The starting design is an antibody Fv that sits against a largely helical face of a bacterial methylated-DNA--[protein]-cysteine S-methyltransferase, using loops from both its heavy chain (HC) and light chain (LC).

Target: MEIAPTLFQKRVYNFVRTIPKGKTMSYAQVAEAIGRPRAYRAVGNALNRNPYILEVPCHRVIRSDGSIGGFNSGTARKKTLLRAEGAI

Starting design: VH: QVQLVQSGAEVKKPGSSVKVSCKASGYRFSITSISWVRQAPGQGLEYLGIILIFIDDTNYNEKFKGRVTITADKSTSTAYMELSSLRSEDTAVYYCARVFYSGAEGPGAEDVWGQGTMVTVSS VL: DVVMTQSPLSLPVTLGQPASISCRSSQSVPESFGLTQLYWFQQRPGQSPRRLIYEVSNRDSGVPDRFSGSGSGTDFTLKISRVEAEDVGVYYCMQAEFFPPTFGQGTKLEIK

Numbering is sequential along each chain, and residues without an HC or LC label belong to the target. HC Phe54 and HC Ile55 cover a patch around target Met25, while HC Tyr101 rests on Phe15. LC Phe33 and LC Leu35 flank target Asn14. Salt bridges join HC Arg28 to Glu32, LC Glu55 to Arg11, and LC Glu97 to Arg17.

All structures and binding effects here are computed, and none has been tested experimentally. Each mutant is built on the running best, initially the starting design, and its mutations are kept only if it takes the lead.

HC Arg28 pairs with target Glu32, and HC Pro107 grazes Arg11. Do HC Arg28Lys and HC Pro107Asp together tend to improve or spoil binding?

Result: They tend to spoil predicted binding. No reliable pose emerges, so neither mutation can be singled out.

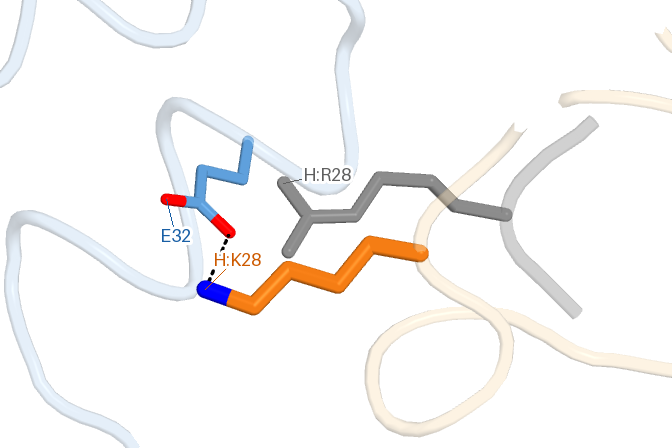
HC Arg28Lys beside target Glu32, with the old side chain gray, the new one orange and target residues blue. These views use one predicted model apiece and draw its polar contacts as dashes; the description keeps to bonds found in a majority of the models.

HC Ala104 lightly touches target Arg36. Is binding lost with HC Ala104Asp?

Result: Yes, predicted binding declines. An acid beside an arginine looks like a natural match, but the model is too uncertain to explain the drop.

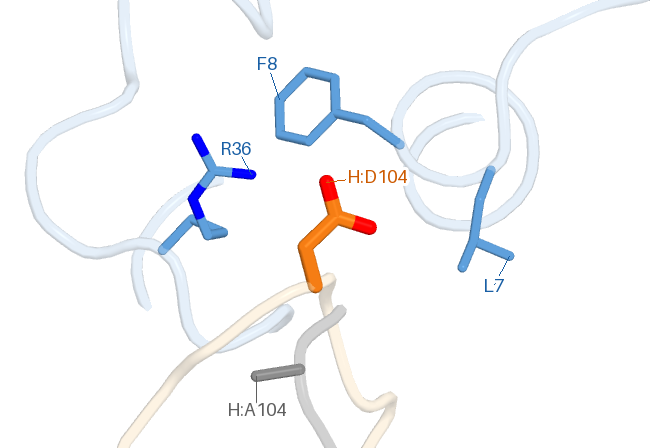
HC Ala104Asp with target Leu7, Phe8 and Arg36.

HC Leu52 skims target Thr18, while LC Leu35 lies against Lys10 and Asn14. Are HC Leu52Gly and LC Leu35Asp tolerated without loss of affinity?

Result: No, predicted affinity falls, and the pose is unsettled. Both mutations remove hydrophobic surface, which may be the cost.

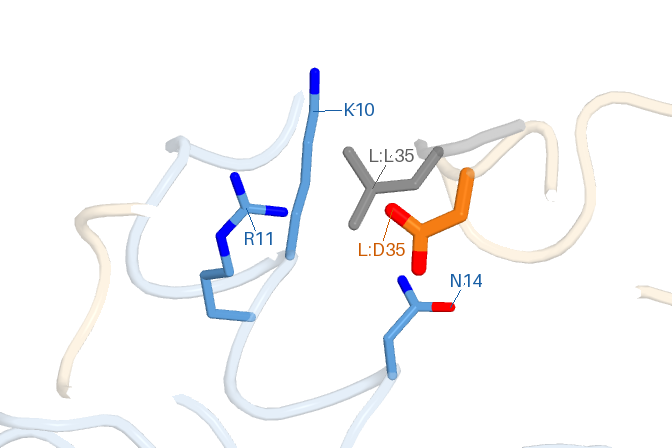
LC Leu35Asp laid onto the earlier design's pose, with target Lys10, Arg11 and Asn14.

HC Tyr101 leans on target Phe15. Does HC Tyr101His, combined with the same LC Leu35Asp, improve or spoil binding?

Result: The pair is predicted to spoil it, again without a dependable pose. Suspicion falls on the shared aspartate, though it is never tested alone.

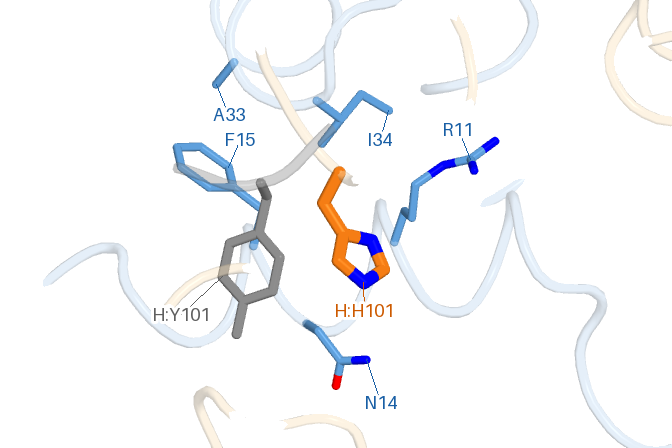
HC Tyr101His with target Arg11, Asn14, Phe15, Ala33 and Ile34.

Is binding lost with HC Leu52Val, which shortens the side chain that skims target Thr18?

Result: No, predicted binding is preserved, though the pose is uncertain. The leucine's extra reach may matter little, and the starting design remains the running best.

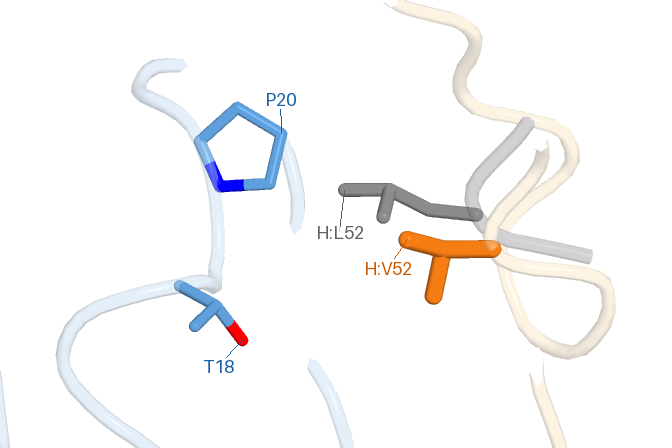
HC Leu52Val with target Thr18 and Pro20.

HC Gly103 forms a backbone-to-backbone hydrogen bond with target Ile34, and HC Ala104 brushes Arg36. Are HC Gly103Ala and HC Ala104Asp tolerated together?

Result: Yes, and predicted affinity improves greatly, making this the running best. HC Ala103 keeps the hydrogen bond and nestles against Phe8 and Ile34, while HC Asp104 forms a salt bridge with Arg36. HC Phe100 also settles onto Ile34 and Gly35, and HC Asp56 gains a backbone hydrogen bond with Lys23. Since the aspartate alone is unfavorable, the alanine may seat the loop so that the charges can pair.

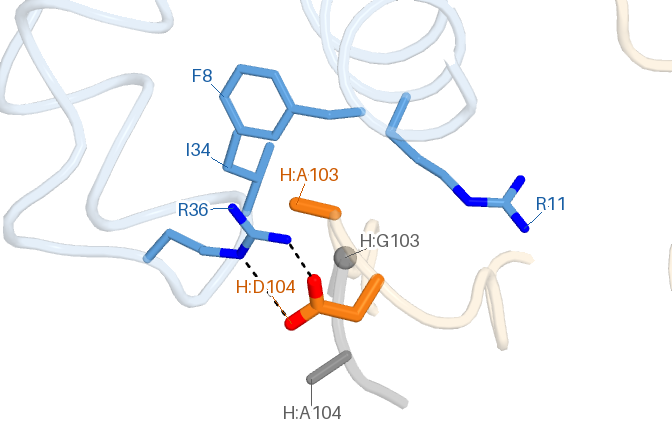
HC Gly103Ala and HC Ala104Asp with target Phe8, Arg11, Ile34 and Arg36.

HC Ile55 covers target Pro20, Lys23 and Met25, with a backbone hydrogen bond to Lys23. Does HC Ile55Arg help or harm binding?

Result: It harms predicted binding severely, leaving no trustworthy pose. A positive charge probably suits neither the greasy patch nor its lysine.

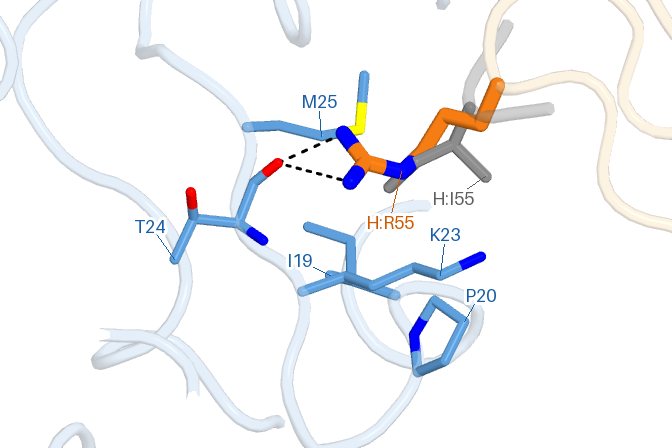
HC Ile55Arg with target Ile19, Pro20, Lys23 and Met25.

HC Asp104 pairs with target Arg36. LC Phe33 lies among Tyr13, Asn14, Arg17, Tyr52, Glu55 and Val56. Is binding lost with HC Asp104Trp and LC Phe33Gln?

Result: Yes, predicted binding declines sharply. With no clear pose, the cause could be the missing charge, the missing ring or both.

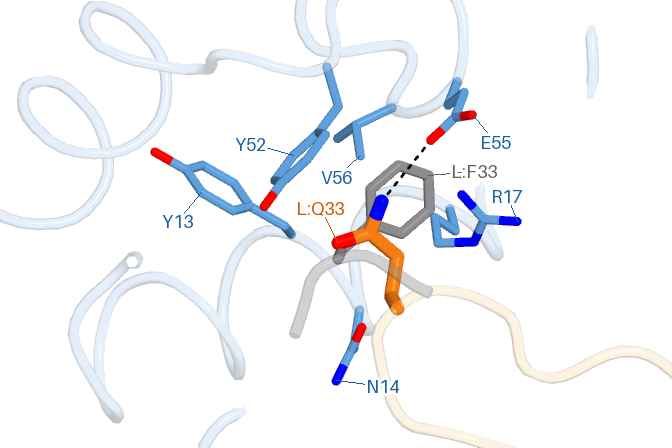
LC Phe33Gln with target Tyr13, Asn14, Arg17, Tyr52, Glu55 and Val56.

HC Ile55 sits on the Pro20 patch, and LC Ser32 makes a backbone hydrogen bond with target Asn14. Does affinity withstand HC Ile55Phe and LC Ser32Lys?

Result: Yes, predicted affinity even improves, and both mutations enter the running best. HC Phe55 extends its packing to Ile19, while LC Lys32 only grazes Asn14, Arg17 and Glu55. HC Phe54 trades Phe15 for Gln29, HC Asp56 loses its hydrogen bond, and LC Phe33 leaves Tyr13. Broader hydrophobic coverage is a plausible reason, but the credit cannot be divided.

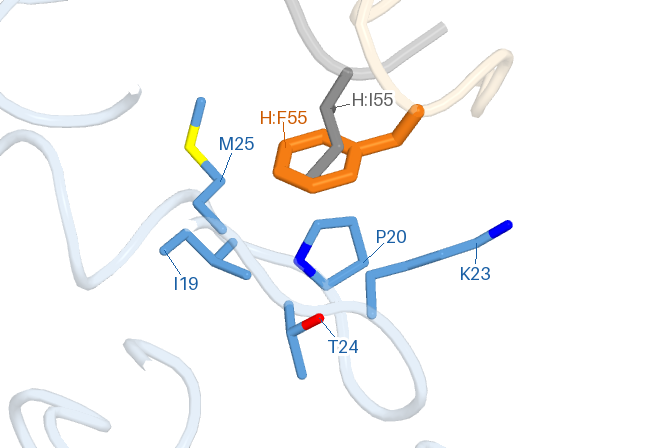
HC Ile55Phe with target Ile19, Pro20, Lys23 and Met25.

HC Ile31 rests on target Glu32 and Ala33, and LC Lys32 has only those glancing contacts. Do HC Ile31Lys and LC Lys32Val improve or spoil binding?

Result: They are predicted to spoil it. LC Val32 meets Arg17 and makes a backbone hydrogen bond with Asn14, but HC Lys31 holds only Glu32, and HC Ala103 loses contact with Arg11. Lost packing, or lost positive charge near target Glu55, may outweigh the gains.

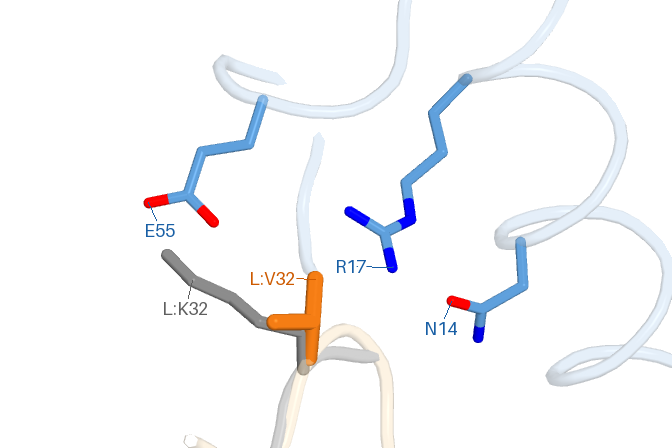
LC Lys32Val with target Asn14, Arg17 and Glu55.

HC Phe54 contacts target Met25 and Gln29, while LC Phe33 occupies the site around Arg17 and Tyr52. Is binding lost with HC Phe54Trp and LC Phe33Met?

Result: No, modeled binding is preserved, and the running best stands. The tryptophan keeps the same partners, and the methionine touches Tyr13, Arg17, Tyr52 and Val56. Both sites seem to accept other hydrophobic shapes.

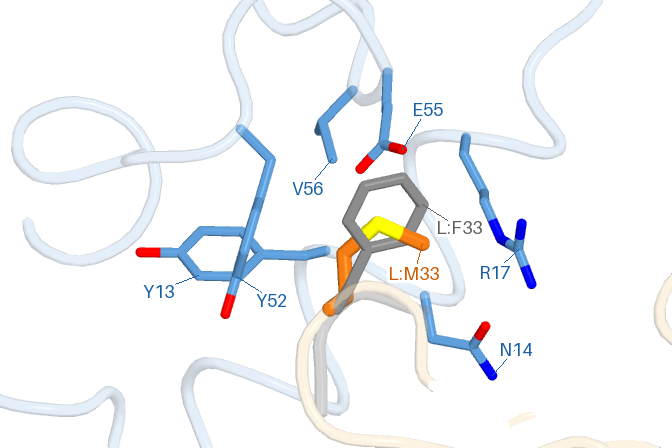
LC Phe33Met with target Tyr13, Asn14, Arg17, Tyr52, Glu55 and Val56.

HC Ala103 presses against target Phe8, Arg11 and Ile34. Is the reversal HC Ala103Gly tolerated without loss of affinity?

Result: No, predicted affinity drops. The backbone hydrogen bond to Ile34 survives, but the packing disappears. This isolates the alanine's methyl group, which probably fills a small hydrophobic gap.

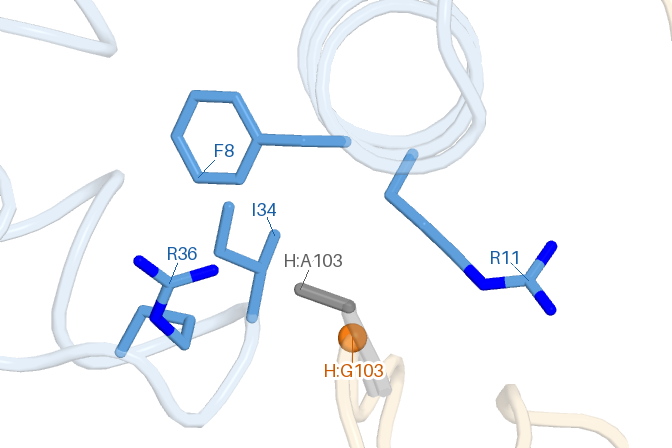
HC Ala103Gly with target Phe8, Arg11, Ile34 and Arg36.

HC Phe100 now just brushes target Ala33, Ile34 and Gly35. Does HC Phe100Leu, together with HC Ala103Gly, improve or spoil binding?

Result: The pair spoils predicted binding. HC Leu100 finds no lasting contact, and HC Gly103 merely skims Ile34 and Gly35, without its hydrogen bond. The glycine is costly by itself, so the leucine's share is unclear.

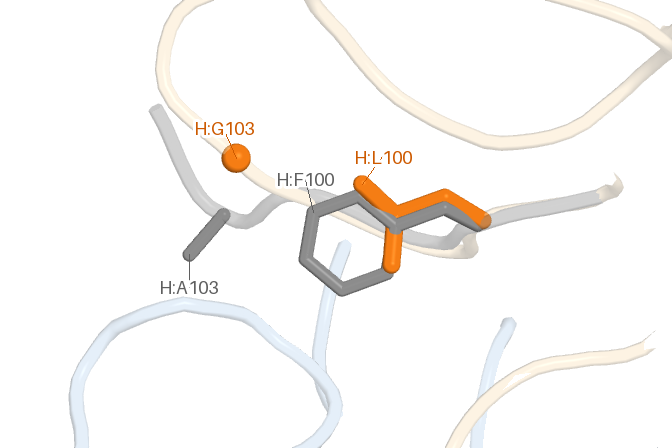
HC Ala103Gly and HC Phe100Leu, with the old binder laid onto the new pose.

HC Pro107 lies against target Arg11. Is binding lost with HC Pro107Gly?

Result: No, predicted binding strengthens, and this becomes the running best. HC Gly107 touches Arg11 and Asn14 only lightly, while LC Phe33 regains Tyr13 and loses its backbone hydrogen bond with Asn14. These contacts do not readily explain the gain, though a more flexible loop might settle with less strain.

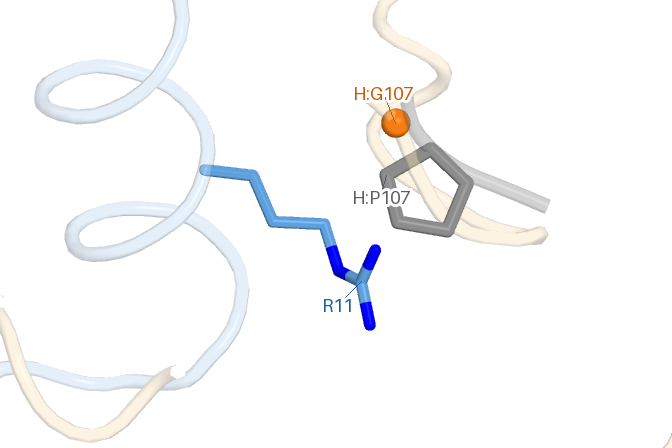
HC Pro107Gly with target Arg11.

HC Arg28 lies along target Glu32 and forms a salt bridge with it. Is HC Arg28Tyr tolerated?

Result: Yes, with predicted affinity about unchanged, so the arginine stays. The tyrosine still rests on Glu32, and HC Ile31 picks up Met25. Packing can apparently stand in for this salt bridge.

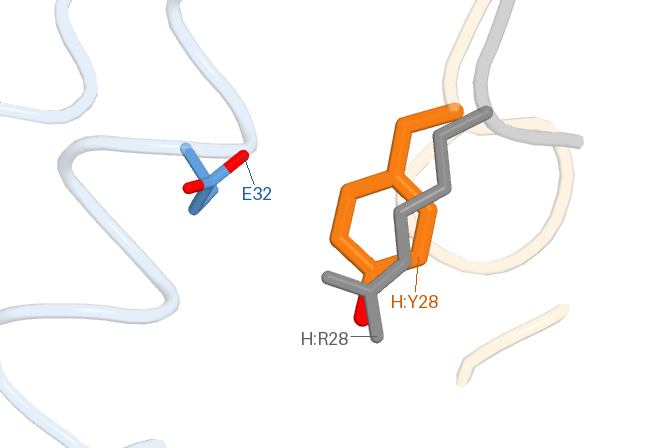
HC Arg28Tyr with target Glu32.

In the running best, HC Phe100 sits on target Ile34 and Gly35. Does HC Phe100Tyr improve or spoil binding?

Result: It seems to do neither in the prediction. The tyrosine makes light contact with Ala33, Ile34 and Gly35, and its hydroxyl appears to add nothing useful.

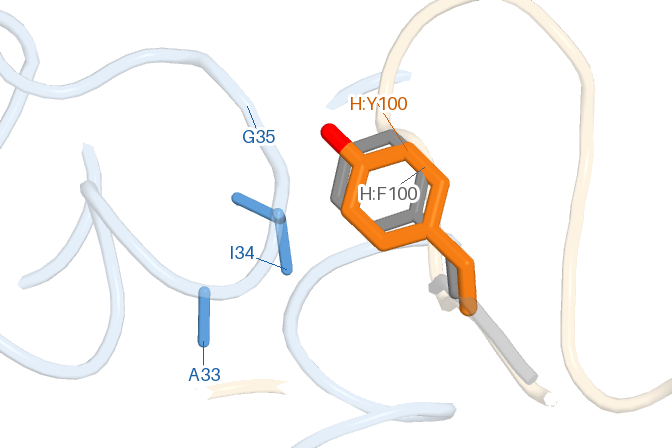
HC Phe100Tyr with target Ala33, Ile34 and Gly35.

LC Phe33 spans target Tyr13, Asn14, Arg17, Tyr52, Glu55 and Val56. Is binding lost with LC Phe33Ile?

Result: No, computed binding holds level. The isoleucine gives up target Glu55 and Val56 but keeps the rest, and LC Gln37 gains a hydrogen bond to Asn14. An aromatic ring seems optional here.

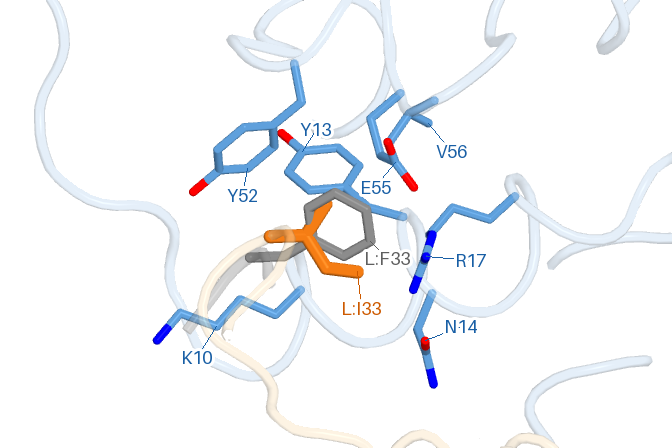
LC Phe33Ile with target Tyr13, Asn14, Arg17, Tyr52 and their neighbors.

HC Asp104 forms its salt bridge with target Arg36, and LC Gly34 just reaches Lys10. Are HC Asp104His and LC Gly34Tyr tolerated without loss of affinity?

Result: No, predicted affinity falls steeply. The histidine contacts and hydrogen bonds to Arg36 but makes no salt bridge, and the tyrosine lies on Pro5 and Lys10. HC Phe100 comes off Ile34 and Gly35, and LC Lys32 loses a salt bridge it makes with target Glu55 in the running best. The lost charge pairs may explain the drop, though either mutation could be responsible.

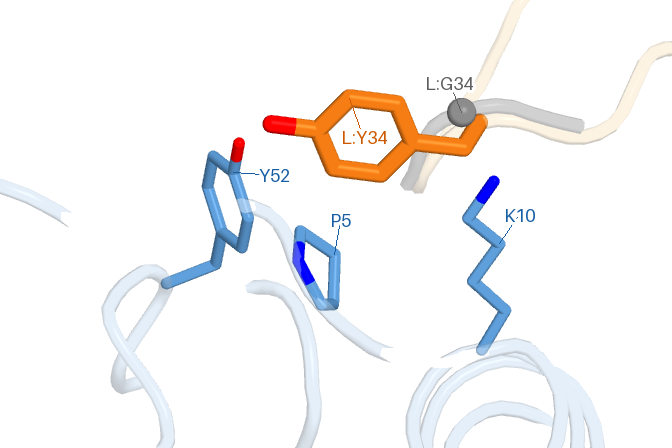
LC Gly34Tyr with target Pro5, Lys10 and Tyr52.

The best design in the series carries HC Ile55Phe, HC Gly103Ala, HC Ala104Asp, HC Pro107Gly and LC Ser32Lys. It has a confidently modeled interface and is predicted to bind far better than the start.

Final design: VH: QVQLVQSGAEVKKPGSSVKVSCKASGYRFSITSISWVRQAPGQGLEYLGIILIFFDDTNYNEKFKGRVTITADKSTSTAYMELSSLRSEDTAVYYCARVFYSADEGGGAEDVWGQGTMVTVSS VL: DVVMTQSPLSLPVTLGQPASISCRSSQSVPEKFGLTQLYWFQQRPGQSPRRLIYEVSNRDSGVPDRFSGSGSGTDFTLKISRVEAEDVGVYYCMQAEFFPPTFGQGTKLEIK

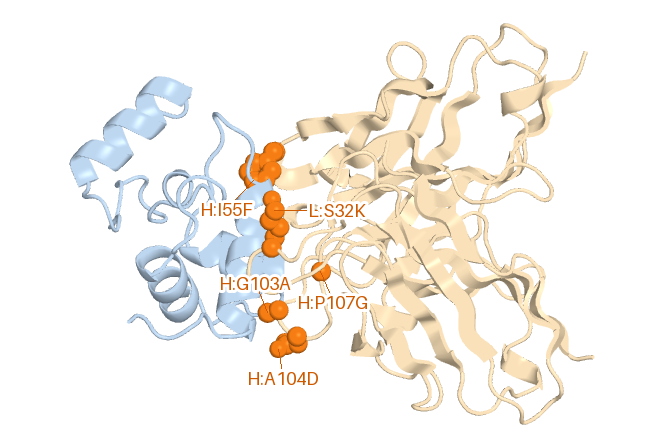
The final complex, with the target pale blue, the binder pale orange and side chains that differ from the start as orange spheres.

For this target, the predictions favor a third HC loop that fits closely around Ile34. Alanine at HC 103 supplies a small hydrophobic contact with Phe8 and Ile34, and in its company aspartate at HC 104 pairs with Arg36. Aromatic residues at HC 100 and HC 101 extend the contact, and glycine is preferred to proline at HC 107.

Elsewhere, the models favor large hydrophobic side chains at HC 54 and HC 55 around target Met25, and a hydrophobic residue at LC 33, where phenylalanine, isoleucine and probably methionine all serve. The best design also keeps HC Ile31 and LC Leu35, and matches charges through LC Lys32 with target Glu55, LC Glu55 with Arg11, and LC Glu97 with Arg17, though those two LC glutamates are never varied. HC 28 accepts either arginine or tyrosine.

The clearest things to avoid, by these predictions, are arginine at HC 55 and glycine at HC 103, especially beside HC Asp104. Replacing that aspartate once the alanine is present, or putting glutamine at LC 33 or aspartate at LC 35, also looks unfavorable, although that evidence comes only from paired mutations.